User: How can a small helical protein grip a site made largely of loops, where greasy side chains lie among polar groups and exposed backbone? The target is an ATPase from Bacteroidota, possibly just one domain of it, and the binder is a 70-residue minibinder.

Target: MSTQNFSYSFSTSKSPEEVYEILINPKNWWIGLHNEIITGKSENVNDEFSFSAGNGAYNSVQKLEEIILNEKIIWEVIESNLTFLKETDEWTGTKISFGISKENDKTKITFTHDGLIPEFECYAGCTGAWSQYLENLDQKLNRQ

Starting binder: SLSNLSEEEMREKLNDVFALFASMYGTWEEIKKSMKNFFERSPQYSKLEEEFLEEEKKRFEEKEKKKKQQ

A model of the two together, with the target as the first chain:
């Protein structure tokens, strides 16, 4: 049971399969704001990818922990170096996930960062950044 | 330890770092705190810290003035 986690939801006319194929690859959605560099793999459970933003100001390594085809994607943050924080590894051990479900004629997408709580130093800034990435993703999935 | 980047290249990278923090935080004090922590962990930029922060403070203050005049 999660409490105080960041969460963001939106819907699209794309199918759950189309959404899953976009979301499983972070190069499709975790980009476009801060010179992101993403390397590694995110296809099979235990694959790892690195994320960097702001020319090294913001770094993390994610491991694909769980997938349910067309329904769920969960990555664990296994390393983090948020150089602008007092505790640079604040994200380590948290989880980033997408839930994908069919609702009426639309697909609902729910993003959650499990463990990103208000007590974190970065909470306001990190949730702001997540909102920007997810608003861009929302627009990408809903523009003709 | 130190990179071979030119001063121009280092300033471009610092602009990207600043832009990241400015997108995350709304006040100069929050942005400055984040920049100072970044500089402590990024010795290749140490010589530029004082000048860069002073220049960015002026730009931030100019933007805030223009917002109030609009």
């Amino acid at each position: 049971m999660s409490t105080q986690n960041f969460s963001y939801s939106f819907s699209t006319s794309k199918s759950p399969e189309e959404v899953y194929e976009i979301l499983i690859n972070p190069k499709n959605w975790w980009i476009g704001l801060h010179n992101e560099i993403i390397t590694g793999k995110s296809e099979n459970v235990n694959d790892e990818f690195s994320f960097s933003a702001g020319n090294g100001a913001y770094n993390s390594v994610q491991k694909l922990e769980e997938i349910i085809l067309n329904e769920k994607i969960i990555w664990e943050v296994i390393e983090s170096n948020l150089t602008f924080l007092k505790e640079t590894d604040e994200w380590t051990g948290t989880k980033i996930s997408f839930g994908i479900s069919k609702e009426n004629d639309k697909t609902k997408i729910t993003f959650t960062h499990d463990g990103l709580i208000p007590e974190f130093e970065c909470y306001a800034g990190c949730t702001g950044a997540w909102s920007q990435y997810l608003e861009n993703l929302d627009q990408k999935l809903n523009r003709q | 330890s130190l990179s071979n980047l030119s001063e121009e290249e280092m300033r471009e990278k610092l602009n990207d770092v600043f832009a990241l923090f400015a997108s995350m935080y709304g006040t100069w004090e929050e942005i400055k705190k984040s920049m100072k922590n970044f500089f402590e962990r990024s010795p290749q930029y140490s010589k530029l810290e004082e000048e860069f922060l002073e220049e960015e403070k002026k730009r931030f203050e100019e933007k805030e003035k223009k917002k109030k005049q609009q």

Expert: It has to cover nonpolar surface while offering hydrogen bonds to the polar groups it shields from water. All structures and binding changes here are computed predictions, not laboratory measurements. Each step is compared with the template, meaning the best design so far.

User: The first step is L20M/F21I, in binder helix 1. L20 rests against target H34, and F21 against target A57 and F84. How does binding shift, if at all?

Expert: It shifts upward in the prediction, and this becomes the template. M20 reaches target H34, A53, G54, A57, Y58 and F84, while I21 keeps only target F84. Methionine's longer reach plausibly fills a hollow that leucine leaves open, though neither replacement can be credited alone.

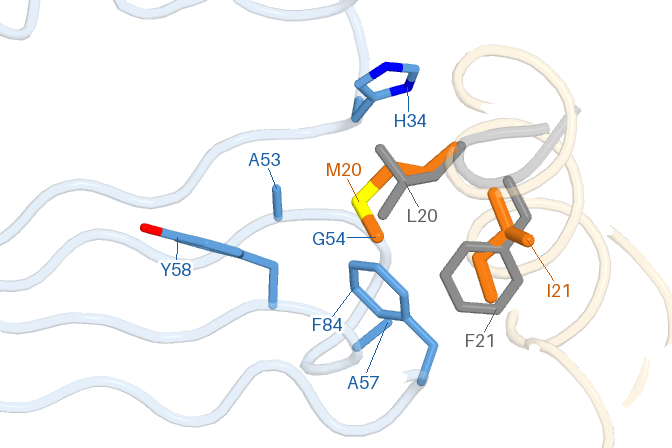
L20M/F21I beside target H34, A53, G54, A57, Y58 and F84, with old side chains gray, new ones orange and target residues blue. Throughout, dashed lines are the polar contacts of just the one model drawn; some don't hold up in repeat predictions, and the text doesn't count them.

User: Binder D16 hydrogen-bonds to target N35 and N55, and F38, in helix 2, touches target A57. Tighter or looser after D16S/F38L?

Expert: Much looser, as modelled, so the template stays. S16 keeps both hydrogen bonds but stops packing against target N55, and L38 meets target F84 instead of A57. Both side chains shrink, so poorer packing at either could be responsible.

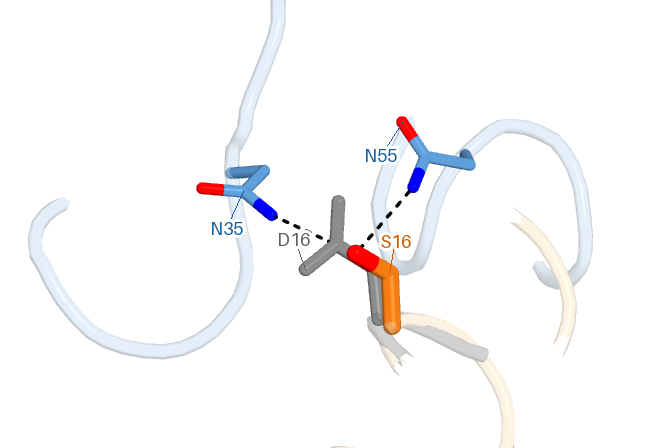
D16S with target N35 and N55.

User: R41, in binder helix 2, hydrogen-bonds to the backbone of target T83, L85 and K86 and leans on target T83 and T88. Could R41N boost binding?

Expert: Yes, a boost is predicted, and R41N joins L20M/F21I in the template. N41 bonds to the backbone of target T83 and L85. Binder F38 moves from target A57 to T83, and binder D16 loses its bond to target N35. A short amide may hold this loop with less cost in flexibility than a long arginine.

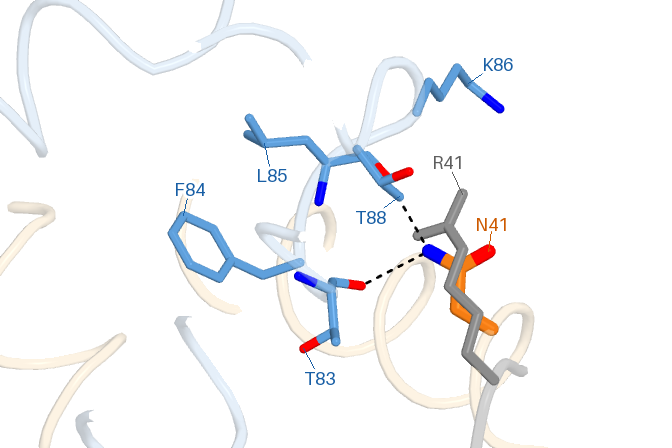
R41N with target T83, F84, L85, K86 and T88.

User: K13, in binder helix 1, lies against target N55, while F52, in helix 3, has no lasting target contact. Is K13I/F52Q expected to enhance or reduce affinity?

Expert: It is expected to do neither, and the template is unchanged. I13 still meets target N55 and Q52 stays out of contact. Binder M20 loses touch with target A57 and F84, apparently at little net cost.

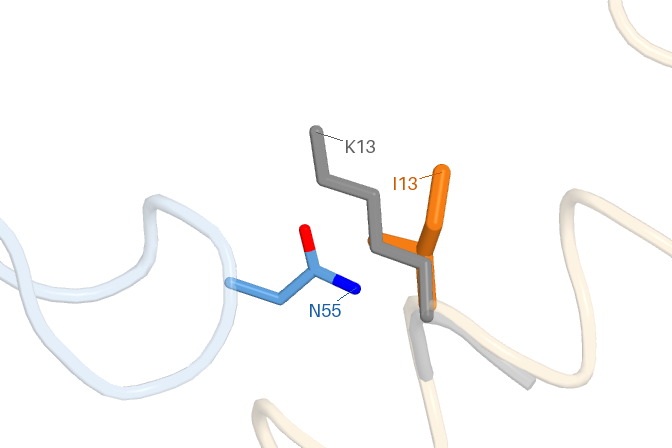
K13I with target N55.

User: Y25, in a binder loop, touches target G125. Binder F38 rests on target T83, and their backbones share a hydrogen bond. Does Y25H/F38W do anything to binding?

Expert: Yes, it weakens predicted binding and is dropped. H25 has no stable contact, while W38 hydrogen-bonds to target T83 and covers T83 and F84. Three contacts disappear elsewhere: binder S23 with target H34, binder M24 with target C126, and binder N41 with target L85. The bigger ring may displace its neighbours, or the missing tyrosine may matter.

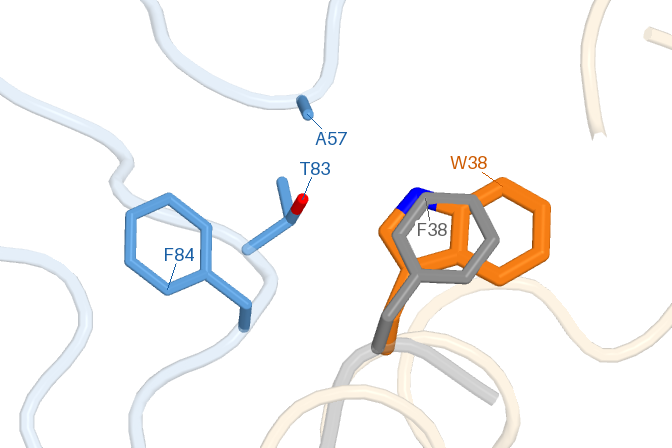
F38W with target A57, T83 and F84.

User: S23, in binder helix 1, hydrogen-bonds to target H34, and Y25 again sits on target G125. Which way, if any, does binding shift with S23Y/Y25L?

Expert: Sharply downward, by the prediction. Y23 lies against target H34 without the hydrogen bond, and L25 makes no lasting contact. Crowding at a small polar position and loss of the loop contact are both plausible causes.

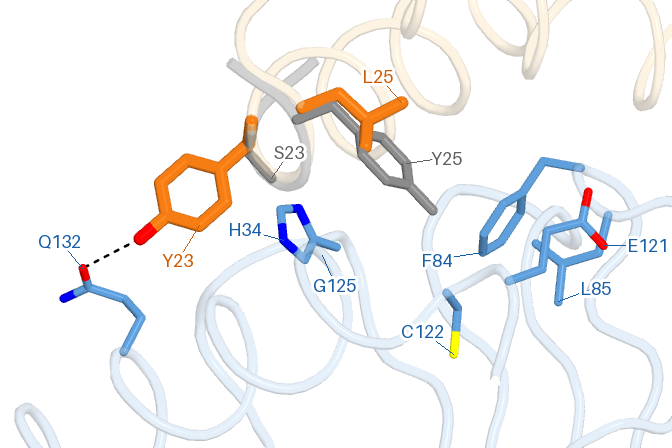
S23Y/Y25L with target residues including H34, G125 and Q132.

User: N37, in binder helix 2, hydrogen-bonds to target E121 and the F84 backbone, and nestles against target F84 and L85. Binder K13 touches target N55. Tighter or looser after K13E/N37A?

Expert: Looser, as computed. E13 only grazes target N55, and A37 keeps the packing but loses both hydrogen bonds. Binder F38 picks up target A57 and F84, which seemingly cannot make up for those losses.

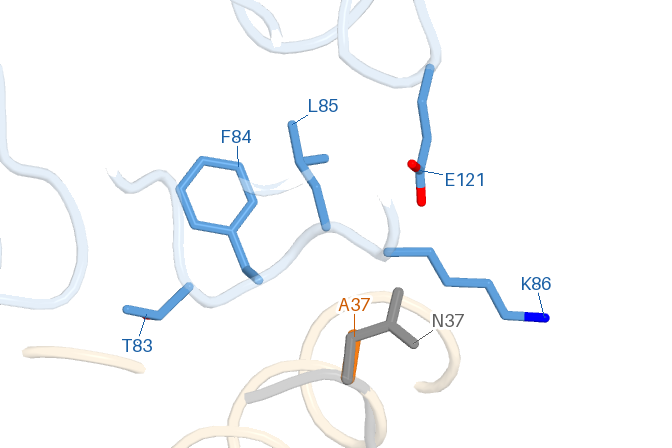
N37A with target F84, L85 and E121.

User: Binder I21 touches target F84. Could I21L boost binding?

Expert: No, predicted binding stays level, so I21 remains. L21 also meets target F84. Binder D16 regains target N35, and target A57 trades contact with binder M20 for binder F38. Either aliphatic shape seems adequate beside the target's ring.

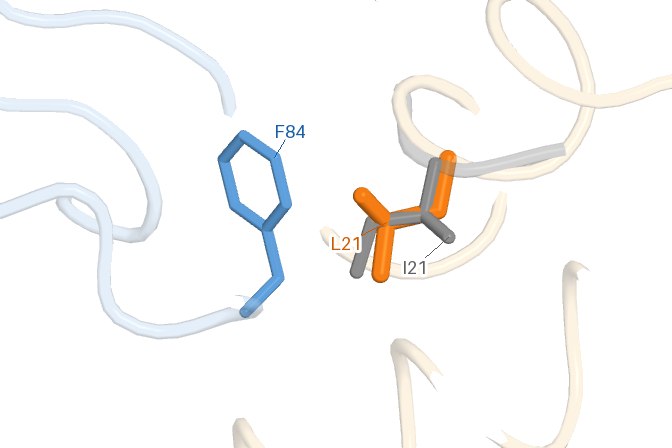
I21L with target F84.

User: Binder M20 sits among target H34, A53, G54, A57, Y58 and F84. Should M20F be affinity-enhancing or affinity-reducing?

Expert: It is expected to be neither, and M20 stays. F20 touches the same six residues, which suggests that a ring and a flexible chain can fill this hollow about equally well.

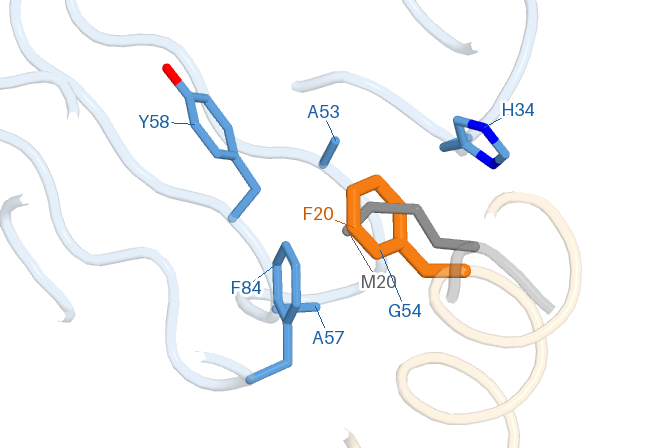
M20F with target H34, A53, G54, A57, Y58 and F84.

User: N4 lies in a loop near the binder's start, with no persistent target contact. Does N4D do anything at all?

Expert: Not really, it is predicted to be neutral and is not kept. D4 also stays off the target, so its charge probably just faces water.

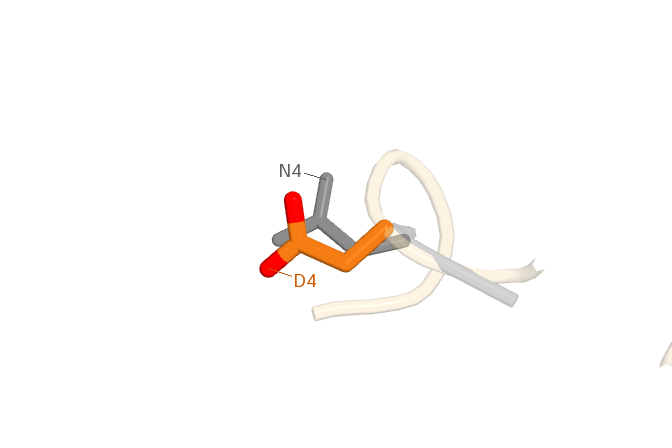
N4D, with no target residue close enough to draw.

User: Binder N37 bonds to target E121 and the F84 backbone, and binder F38 holds target T83. How does binding shift, if at all, with N37D/F38K?

Expert: It shifts far downward in the prediction. The variant cannot be placed reliably on the target, so there are no new contacts to interpret. An acid near target E121 and a charge replacing a nonpolar ring could both be unfavorable.

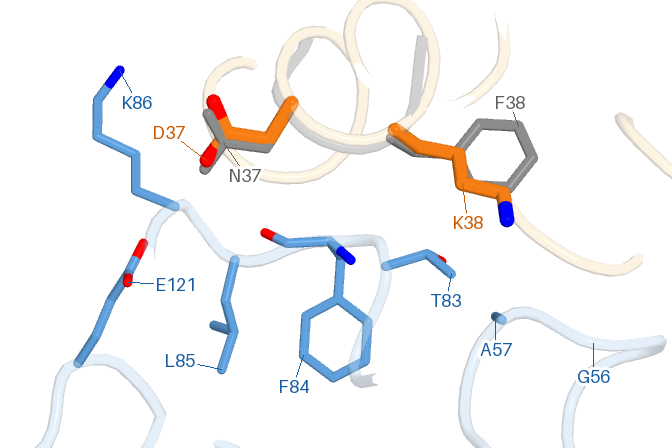
N37D/F38K laid onto the template's pose, with target A57, T83, F84, K86 and E121.

User: S34, in binder helix 2, touches target F84, and N37 has its bonds to target F84 and E121. Tighter or looser after S34D/N37Y?

Expert: Looser, as modelled. D34 still meets target F84, and Y37 lies along target F84, L85 and K86 without either hydrogen bond. Binder F38 gains target F84 but loses its backbone bond to T83, and binder M24 loses target C126. Added packing may be a poor exchange for those bonds, and an acid beside a nonpolar ring may also hurt.

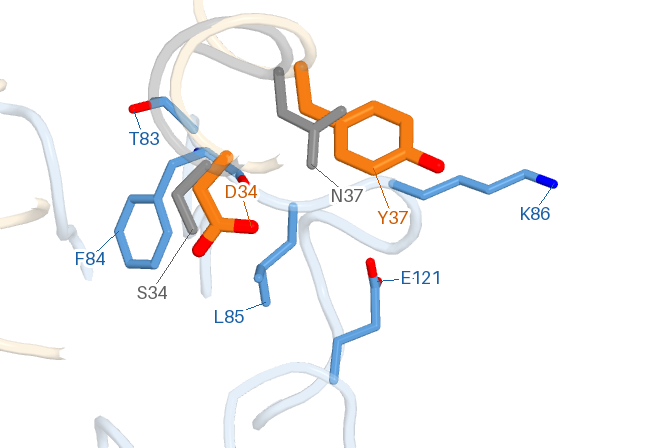
S34D/N37Y with target T83, F84, L85, K86 and E121.

User: Binder F38 meets target T83 through both packing and a backbone hydrogen bond. Could F38A boost binding?

Expert: No, it is predicted to reduce binding greatly. A38 keeps the backbone bond but loses the packing, and binder M20 slips off target A57. This single replacement shows that the side chain matters in the prediction, perhaps because the ring both covers the target loop and braces the binder's helices.

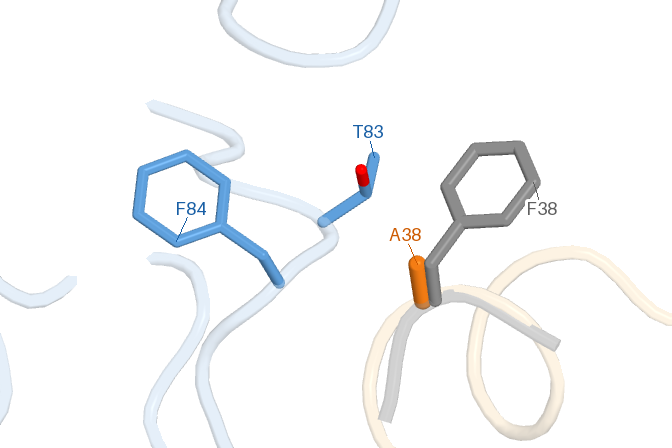
F38A with target T83 and F84.

User: M24, in binder helix 1, spans target F84, G125 and C126, and binder N41 bonds to the backbone of target T83 and L85. Is M24A/N41H expected to enhance or reduce affinity?

Expert: It is expected to reduce it greatly. A24 reaches only target G125. H41 keeps the bond to target T83 and touches T88, but loses L85. Binder D16 regains target N35 and binder F38 regains target A57. A gap left by methionine, a poorer hold on the loop, or both could explain the drop.

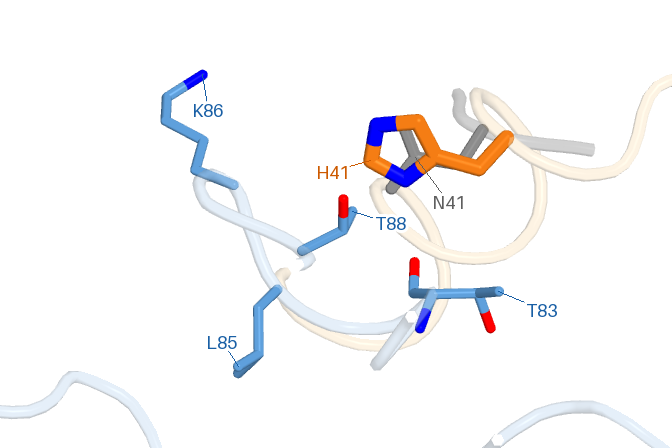
N41H with target T83, L85, K86 and T88.

User: Binder K13 rests on target N55, and binder N37 links target E121 with the F84 backbone. Does K13N/N37D do anything to binding?

Expert: Yes, it greatly weakens modelled binding. N13 still touches target N55. D37 lies against target F84, L85 and K86 and forms a salt bridge with K86, but it loses both hydrogen bonds and sits near the negative target E121. Aspartate lacks asparagine's hydrogen-bond donor, which is a likely cause, although K13N may contribute.

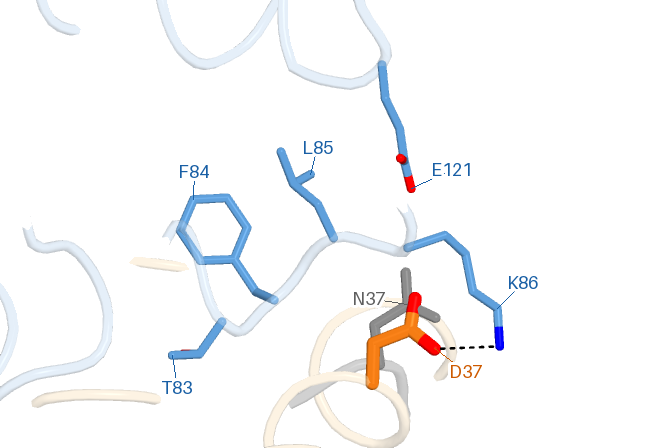
N37D with target F84, L85, K86 and E121.

User: Starting from those same contacts of binder K13 and N37, how does binding shift, if at all, with K13F/N37L?

Expert: Steeply downward, as predicted. F13 keeps contact with target N55, and L37 touches target F84, L85 and K86 without hydrogen bonds. Leucine is close to asparagine in size, which points to the lost amide, though the two replacements are not separated.

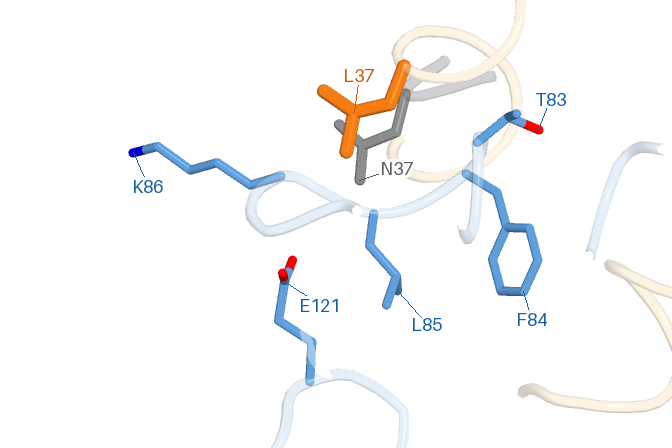
N37L with target F84, L85, K86 and E121.

User: Which design comes out best overall?

Expert: The template carrying L20M/F21I/R41N. It is predicted to bind better than the start, and its interface is modelled with confidence.

Final binder: SLSNLSEEEMREKLNDVFAMIASMYGTWEEIKKSMKNFFENSPQYSKLEEEFLEEEKKRFEEKEKKKKQQ

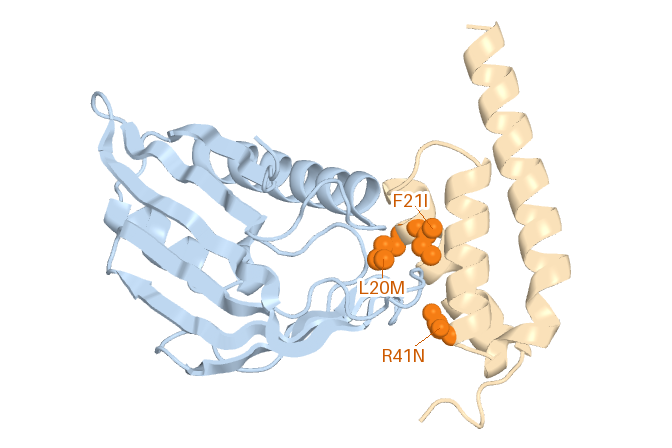
The whole final complex, with the target pale blue, the binder pale orange and the side chains that differ from the start as orange spheres.

User: What does this target want from a binder?

Expert: The predictions favor nonpolar cover around target F84, edged with compact hydrogen-bonding groups. On binder helix 1, that means methionine or phenylalanine at 20 and isoleucine or leucine at 21, with M24 reaching toward target G125 and C126. On helix 2, they favor phenylalanine at 38 and asparagine at 37 and 41, whose amides bond to the target backbone from T83 to L85. Single replacements support the choices at 38 and 41, while every replacement at 37 fares worse, always as part of a pair.

Binder D16, S23, Y25 and S34 look worth keeping, though their evidence, like that for M24, comes only from paired replacements. Binder positions 4 and 52 tolerate the changes tried, and 13 tolerates isoleucine. The predictions argue against shrinking the binder's large nonpolar contacts, placing an acid near target E121, and trading hydrogen bonds to the target loop for extra bulk.